The target is the copper resistance protein NlpE from Mesonia.

Target sequence: MKIKILGSILVLFNLLSCNPTSIDYVGVYEGKLPCDGCDEVETKLTLKEDEAYMLYEIYKSSNGNEIKRITGNFEWTDTQDVLVIQQVEALPIYFKIEENRVIQLDPQGKSYSNEQDYILTKIEE

Starting nanobody, numbered sequentially along its chain: QLQLVESGGGLVQAGGSMRLSCAASRNIPLVYVGWHRQAPGKQRELVAKIFYGETTYADSVKGRFTISRDNTKNTVYLQMNSLKVEDTAVYYCAAATEGNHLLYWGQGTQVTVSS

This is the structural model for those sequences.
């Protein structure tokens, strides 16, 4: 009896266990997120079908605003409905996808204790 | 806002030792602290980091450099031993708090290793 049969079963089982989301995640999400070192981050996240994203952030502070715009492709993680944006000189950004919103997770992909402060709400269109 | 200030750089002979310090402007929990360096004409590279309690070193410095932190002084250190000419660079401190993904960077301190 050869590994080929077990290998085929394992391959099929892994493909059947992949974690695509069933949620219609494509769209634009907005919210105000906590900021360390500023007052808040006005955040707009655009997610597209081809796993492309745009992240637009306005860091608000008394000394003036700083605008950051980041684009690229996100990756799905092993955790259901969680995606990650990898960055070169910044920490990874995790989002949990839900109906009509996303929740930013910490740099390890875990919920913050104040989870409701990290919600971006899907805007229609 | 978190500000980081590096100190301790300067000129040192090859084979020598030097300790860099990075003072943080606020006494808050840091989930990331790290040292990066940029030699002339090269990209900035990781030297050492502590991320959620796990320490990582670049291969080029393993066994020679030690990152540490003193939470009572709100300070991060890089002890550099057995220095080589190729360690010559501007060294930057980087840190992140629990609240977001942003890395805060210091202004850098020059380390020059002479033969």
């Amino acid at each position: 009896m050869k590994i080929k049969i077990l290998g085929s079963i394992l391959v099929l089982f892994n493909l059947l266990s992949c974690n695509p989301t069933s949620i219609d995640y494509v769209g634009v999400y907005e919210g105000k997120l906590p900021c360390d070192g500023c007052d808040e981050v006005e955040t707009k996240l655009t997610l597209k079908e081809d796993e492309a994203y745009m992240l637009y952030e306005i860091y608000k502070s008394s000394n003036g605003n700083e605008i950051k715009r980041i684009t690229g492709n996100f990756e799905w993680t092993d955790t259901q409905d969680v995606l990650v944006i990898q960055q070169v000189e910044a920490l990874p950004i995790y989002f949990k996808i839900e109906e009509n919103r996303v929740i930013q997770l910490d740099p390890q992909g875990k919920s913050y204790s104040n989870e409701q402060d990290y919600i971006l709400t899907k805007i229609e269109e | 806002q978190l500000q980081l200030v590096e100190s301790g750089g300067g000129l040192v002979q090859a084979g020598g030792s030097m300790r860099l310090s990075c003072a943080a402007s606020r006494n808050i929990p840091l989930v990331y602290v790290g040292w990066h360096r940029q030699a002339p004409g090269k990209q900035r590279e990781l030297v050492a980091k502590i991320f959620y309690g796990e320490t990582t070193y670049a291969d080029s410095v393993k066994g020679r450099f030690t990152i540490s932190r003193d939470n009572t002084k709100n300070t991060v250190y890089l002890q550099m031993n057995s220095l080589k000419v190729e360690d010559t660079a501007v060294y930057y401190c980087a840190a992140a708090t629990e609240g977001n993904h942003l890395l805060y960077w210091g202004q850098g301190t020059q380390v020059t290793v002479s033969s």

Every structure here, and every gain, loss or tie in binding, is a computed estimate rather than a measurement.

## Y52L in CDR2

Does the starting nanobody tolerate Y52L without loss of affinity?

Prediction: No, much of the affinity is lost. In the starting design, which serves as the parent, Y52 rests against target Q108. Leucine offers neither an aromatic ring nor a hydroxyl, and the mutant cannot be placed reliably on the target. Y52 stays.

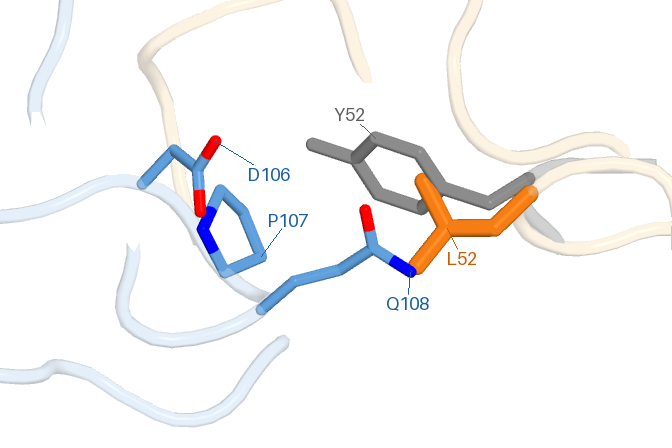
Y52L laid onto the parent's pose, with the old side chain in gray, the new one in orange and target D106, P107 and Q108 in blue. These views use one predicted model apiece and draw its polar contacts as dashes; the discussion ignores those that don't recur across predictions.

## H101L in CDR3

Does binding rise after H101L?

Prediction: No, it falls. Binder H101 hydrogen-bonds to target E57, lies against L91 and I93, and pairs its backbone with that of L91. Leucine could suit those nonpolar neighbours but cannot bond to E57, which may be why no dependable binding mode emerges. The parent is kept.

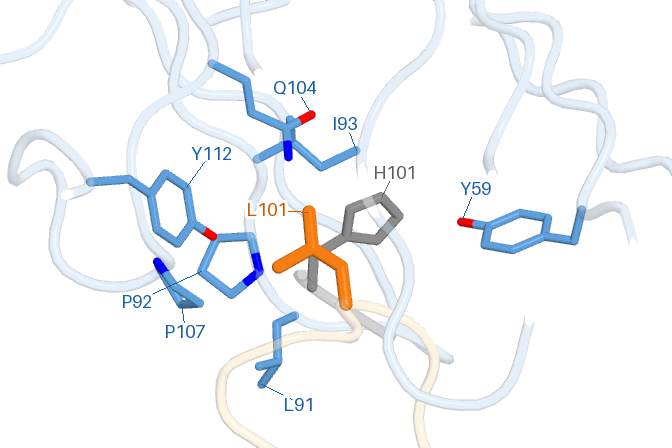
H101L, with target residues including Y59, L91 and I93.

## F51V in CDR2

Does F51V leave the target bound more firmly than the parent does?

Prediction: No, far less firmly. The ring of binder F51 touches target L91 and P107, both nonpolar loop residues. Valine is also hydrophobic but probably too short to fill that space, and the mutant's position on the target is uncertain. F51 is retained.

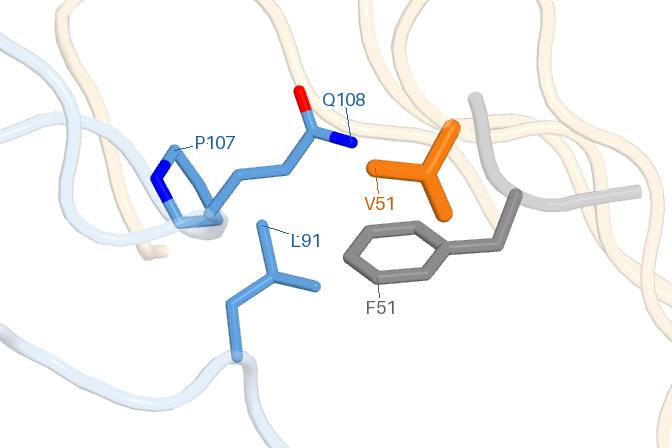
F51V beside target L91, P107 and Q108.

## Y52S in CDR2

Is affinity preserved with the replacement Y52S?

Prediction: No, it drops steeply. Serine keeps a hydroxyl but holds it close to the backbone, without the broad ring that tyrosine can lay against target Q108. No convincing complex is modelled, suggesting that a hydroxyl alone is not enough. The replacement is dropped.

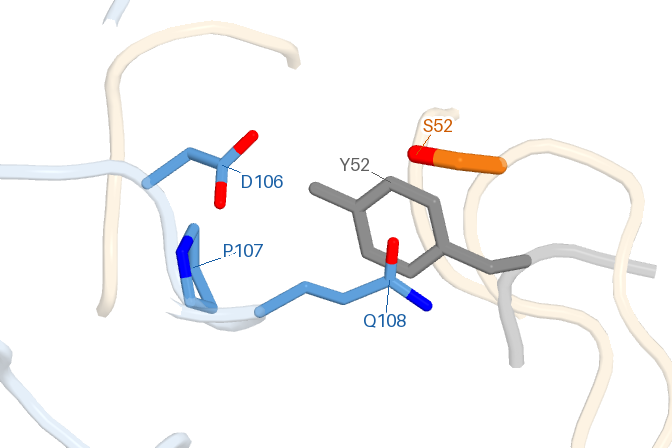
Y52S near target D106, P107 and Q108.

## Y32W in CDR1

Does Y32W increase binding?

Prediction: Yes, binding rises. Both side chains sit against target L91, and the larger, more hydrophobic indole may cover that leucine better.

Other contacts shift too. Binder E98 gains a backbone hydrogen bond to target Y112, though it nears the like charge of target D106. Binder H101 settles against target E57, while binder F51 and L103 lose touch with target L91. This mutant becomes the parent.

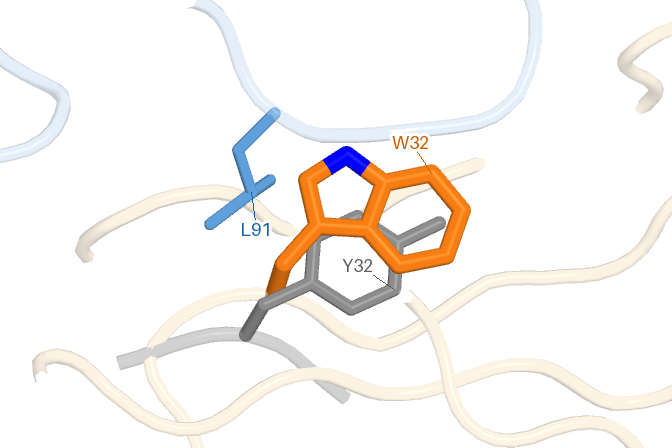
Y32W next to target L91.

## H101P in CDR3

Is the target held more tightly with H101P than by the parent?

Prediction: No, much less tightly. In this parent, H101 hydrogen-bonds to target E57 and Q87, contacts L91 and I93, and pairs with the L91 backbone. Proline has no polar side chain or backbone NH, and it restricts the loop's shape. Any of these could explain why the mutant finds no clear placement. H101 stays.

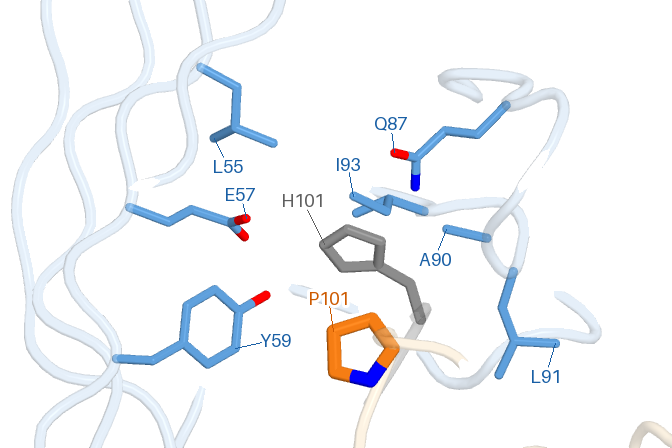
H101P among target residues including E57, Y59, Q87, L91 and I93.

## L102N in CDR3

Can the nanobody accept L102N without losing affinity?

Prediction: Yes, and affinity even improves. Binder L102 leans on target Y59 and K68. Asparagine keeps the K68 contact and forms a hydrogen bond to Y59, so an amide seems a better match for these two strand residues with polar tips. Nearby, binder G99 gains a backbone-to-backbone hydrogen bond with target D36, although binder H101 no longer presses against target E57. N102 is carried forward alongside W32.

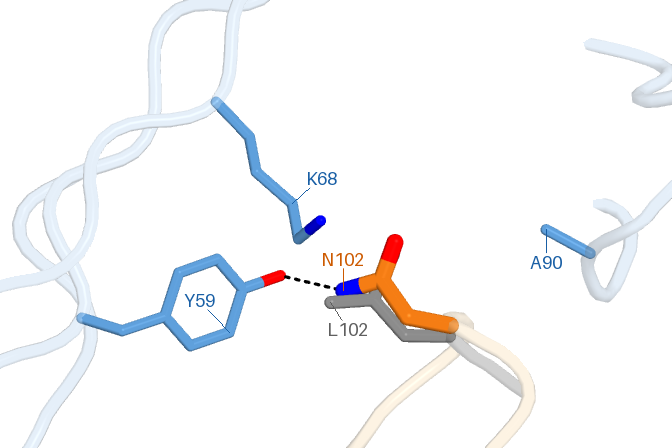
L102N with target Y59, K68 and A90.

## F51W in CDR2

Does binding go up after F51W?

Prediction: No, it stays about flat. Binder F51 now touches only target P107, whereas tryptophan reaches Q108 as well, and the pose shifts.

Binder L103 gains contact with target L91 as binder A96 loses it, and binder R44 rests against target E89. The backbone bond to target Y112 passes from binder E98 to G99, which gives up its bond with target D36. These exchanges may roughly cancel. Given the valine result, an aromatic ring appears to be what matters. The parent keeps F51.

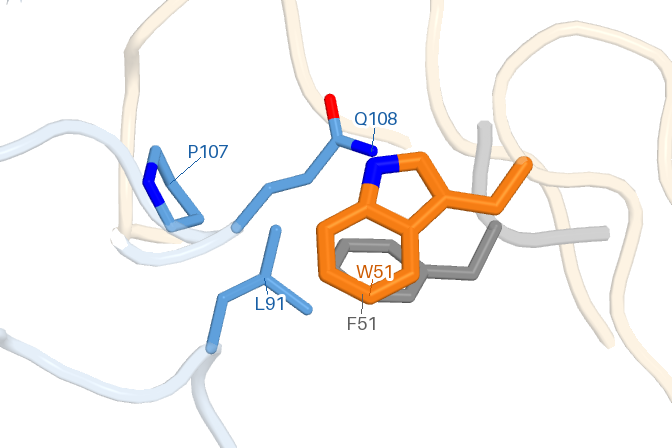
F51W beside target L91, P107 and Q108.

## Y52F in CDR2

Does Y52F give a firmer hold on the target than the parent has?

Prediction: No, a far weaker one. Binder Y52 now lies against target P107 and Q108. Phenylalanine removes only the hydroxyl, yet the mutant has no trustworthy docked position. No hydrogen bond from that hydroxyl to the target is seen, so the contacts do not explain the loss. The parent is unchanged.

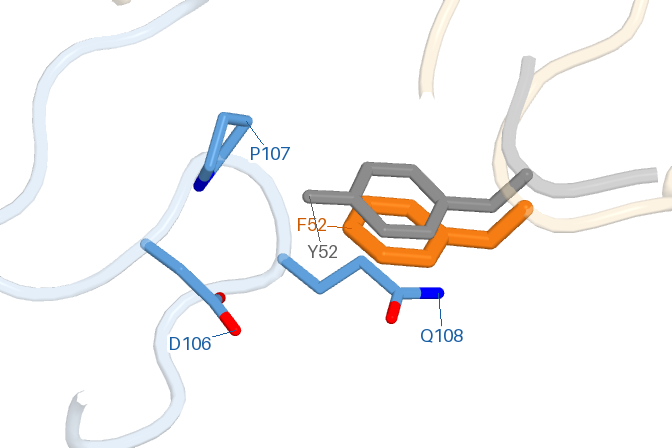
Y52F near target D106, P107 and Q108.

## H101L with W32 and N102

Is H101L tolerated without loss of affinity now that the parent carries W32 and N102?

Prediction: No, affinity falls sharply. This time the complex can be modelled. Binder L101 keeps the backbone bond with target L91 and touches L91, I93 and P107, while binder N102 switches from resting on target K68 to hydrogen-bonding with it. The histidine's bond to target E57 is gone, and the added nonpolar contact apparently cannot make up for it. H101 is retained.

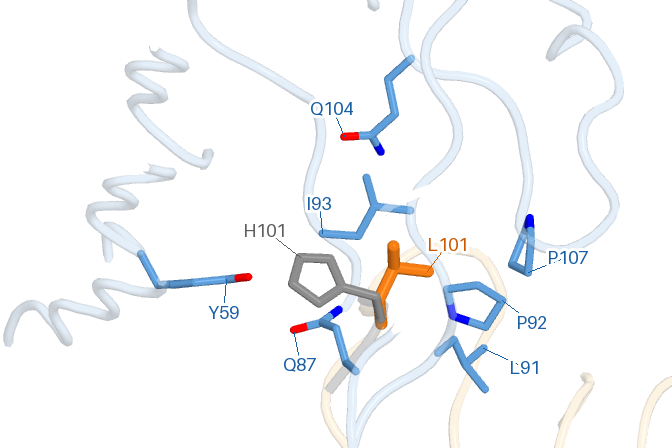
H101L, with target residues including Y59, Q87, L91, I93 and P107.

## N102T in CDR3

Does N102T raise binding?

Prediction: No, it lowers binding greatly. Threonine hydrogen-bonds to target K68 but loses the asparagine's bond to target Y59, and the backbone link between binder G99 and target D36 also disappears. Polarity alone seems insufficient, perhaps because the shorter, branched side chain cannot reach Y59 or support the same loop shape. N102 stays.

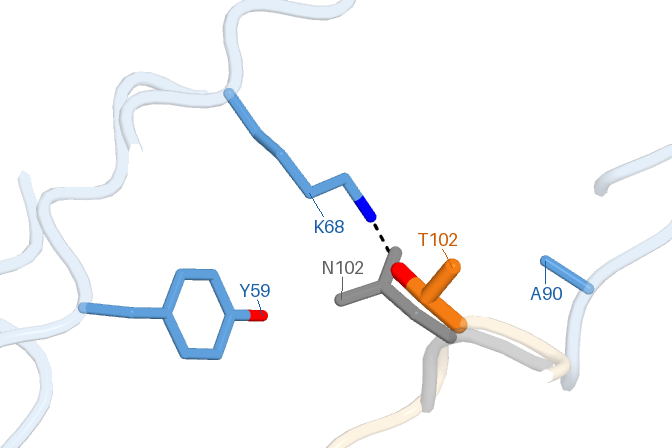
N102T with target Y59, K68 and A90.

## Y52V in CDR2

Is the target bound more firmly by the Y52V mutant than by the parent?

Prediction: No, far less firmly. Compact valine probably cannot cover target P107 and Q108 as tyrosine does, and its binding mode is unresolved. Leucine, serine and phenylalanine fare similarly, which suggests that the position needs ring and hydroxyl together. The parent stands.

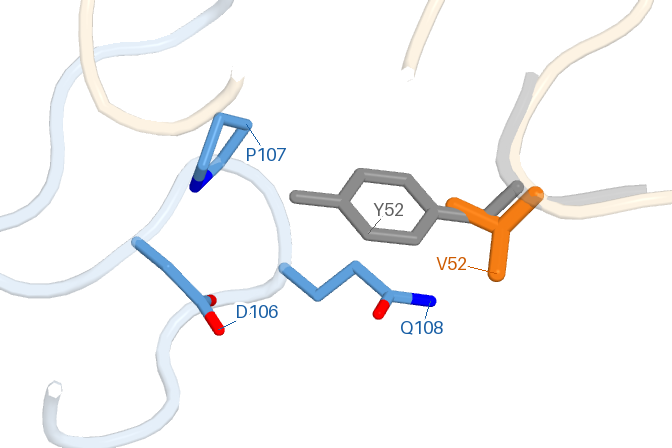
Y52V laid onto the parent's pose, near target D106, P107 and Q108.

## G99R in CDR3

Is G99R accepted at no cost in affinity?

Prediction: Yes, and affinity improves as well. Binder G99 meets target D36 only through a backbone hydrogen bond. Arginine preserves that bond, adds further hydrogen bonding and a salt bridge to D36, and lies along target P34, C35 and D36. Its long, positively charged side chain appears well suited to this acidic loop. The mutant becomes the parent.

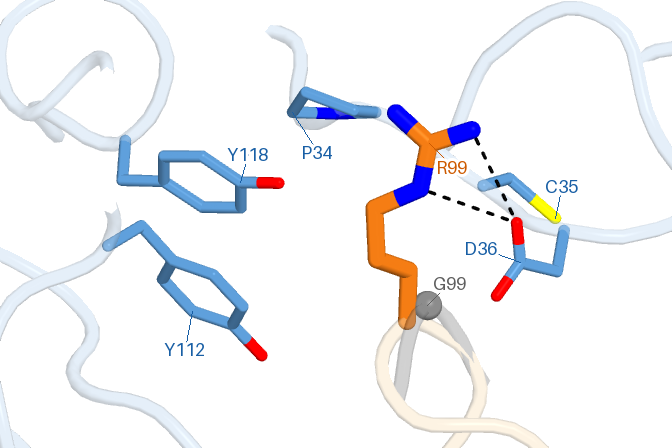
G99R with target P34, C35, D36, Y112 and Y118.

## Y104Q in CDR3

Does binding strengthen after Y104Q?

Prediction: No, it is about the same. In the parent, Y104 only grazes target D36 and G37, and glutamine makes no lasting contact with the target. The ring probably contributes little here, leaving little to lose. The parent keeps Y104.

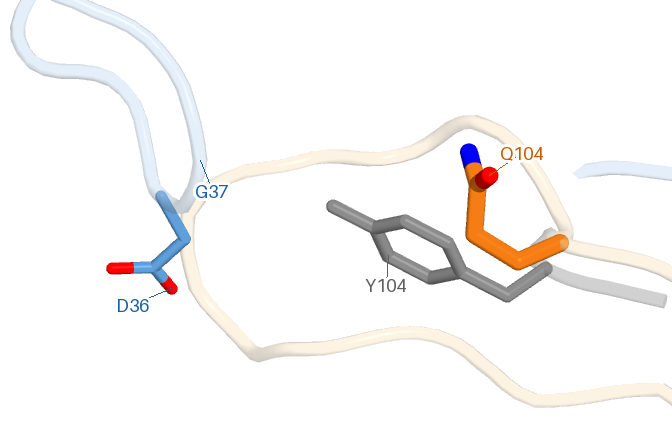
Y104Q near target D36 and G37.

## L103P in CDR3

Does the L103P mutant grip the target more firmly than the parent?

Prediction: No, much less firmly. Binder L103 lies against target E89. Proline touches both E89 and A90, and binder F51 regains target L91. However, binder R99 loses contact with target P34, and binder N100 loses its hydrogen bond to the target's D36 backbone. Proline's rigidity may distort CDR3 enough to outweigh the local gains. L103 stays.

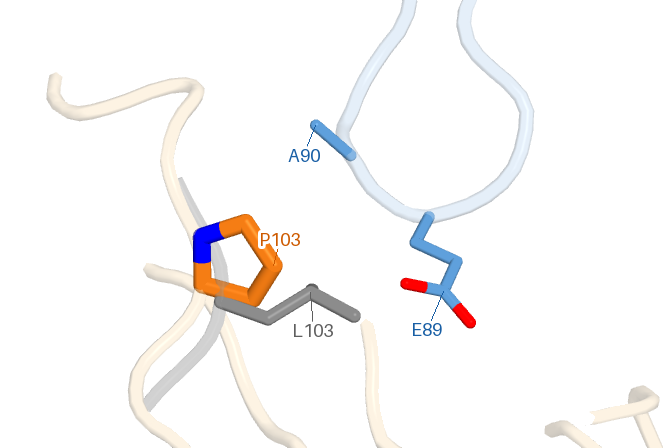
L103P beside target E89 and A90.

## L103G in CDR3

Is affinity maintained with L103G?

Prediction: No, the loss is large. Glycine removes the side chain that meets target E89 and makes the backbone more flexible, and no reliable complex is obtained. Together with the proline result, this suggests that leucine helps hold CDR3 in shape. The replacement is not kept.

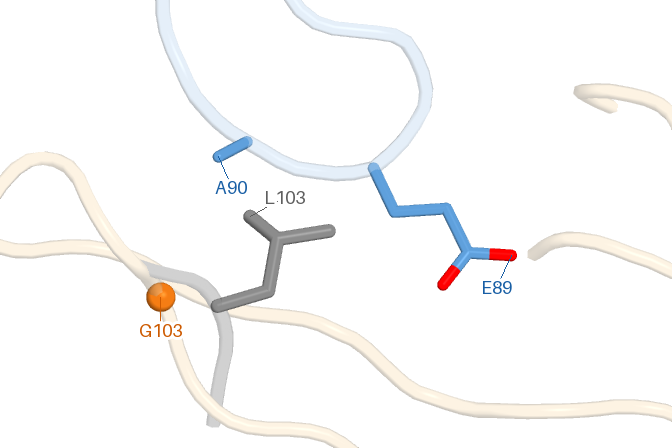
L103G beside target E89 and A90.

## Which design ranks highest?

The best design carries Y32W, L102N and G99R, and is predicted to bind far better than the starting nanobody.

Its sequence: QLQLVESGGGLVQAGGSMRLSCAASRNIPLVWVGWHRQAPGKQRELVAKIFYGETTYADSVKGRFTISRDNTKNTVYLQMNSLKVEDTAVYYCAAATERNHNLYWGQGTQVTVSS

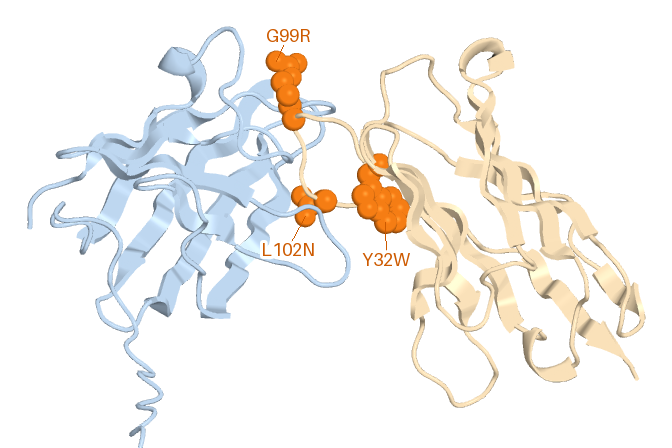
The whole final complex, with the target in pale blue, the binder in pale orange and the side chains from Y32W, L102N and G99R as orange spheres.

## What does this target want from a binder?

The predictions favor a CDR3 with well-placed polar side chains. Arginine at binder position 99 complements target D36, which binder T97 and N100 also engage. Histidine at 101 hydrogen-bonds to target E57, Y59 and Q87 while lying against L91 and I93, and asparagine at 102 also bonds to target Y59.

Around this centre, they favor bulky side chains against the target's loops. Tryptophan at binder position 32 covers target L91, phenylalanine or tryptophan at 51 meets target P107, and tyrosine at 52 spans target P107 and Q108. Leucine at 103 sits against target E89, along with framework W105 and a salt bridge from framework R44.

The predictions argue against shrinking binder F51 to valine, replacing Y52 even with phenylalanine, trading H101 for leucine or proline, swapping N102 for threonine, or putting proline or glycine at 103. Binder position 104 appears more forgiving, accepting glutamine with little change in expected binding.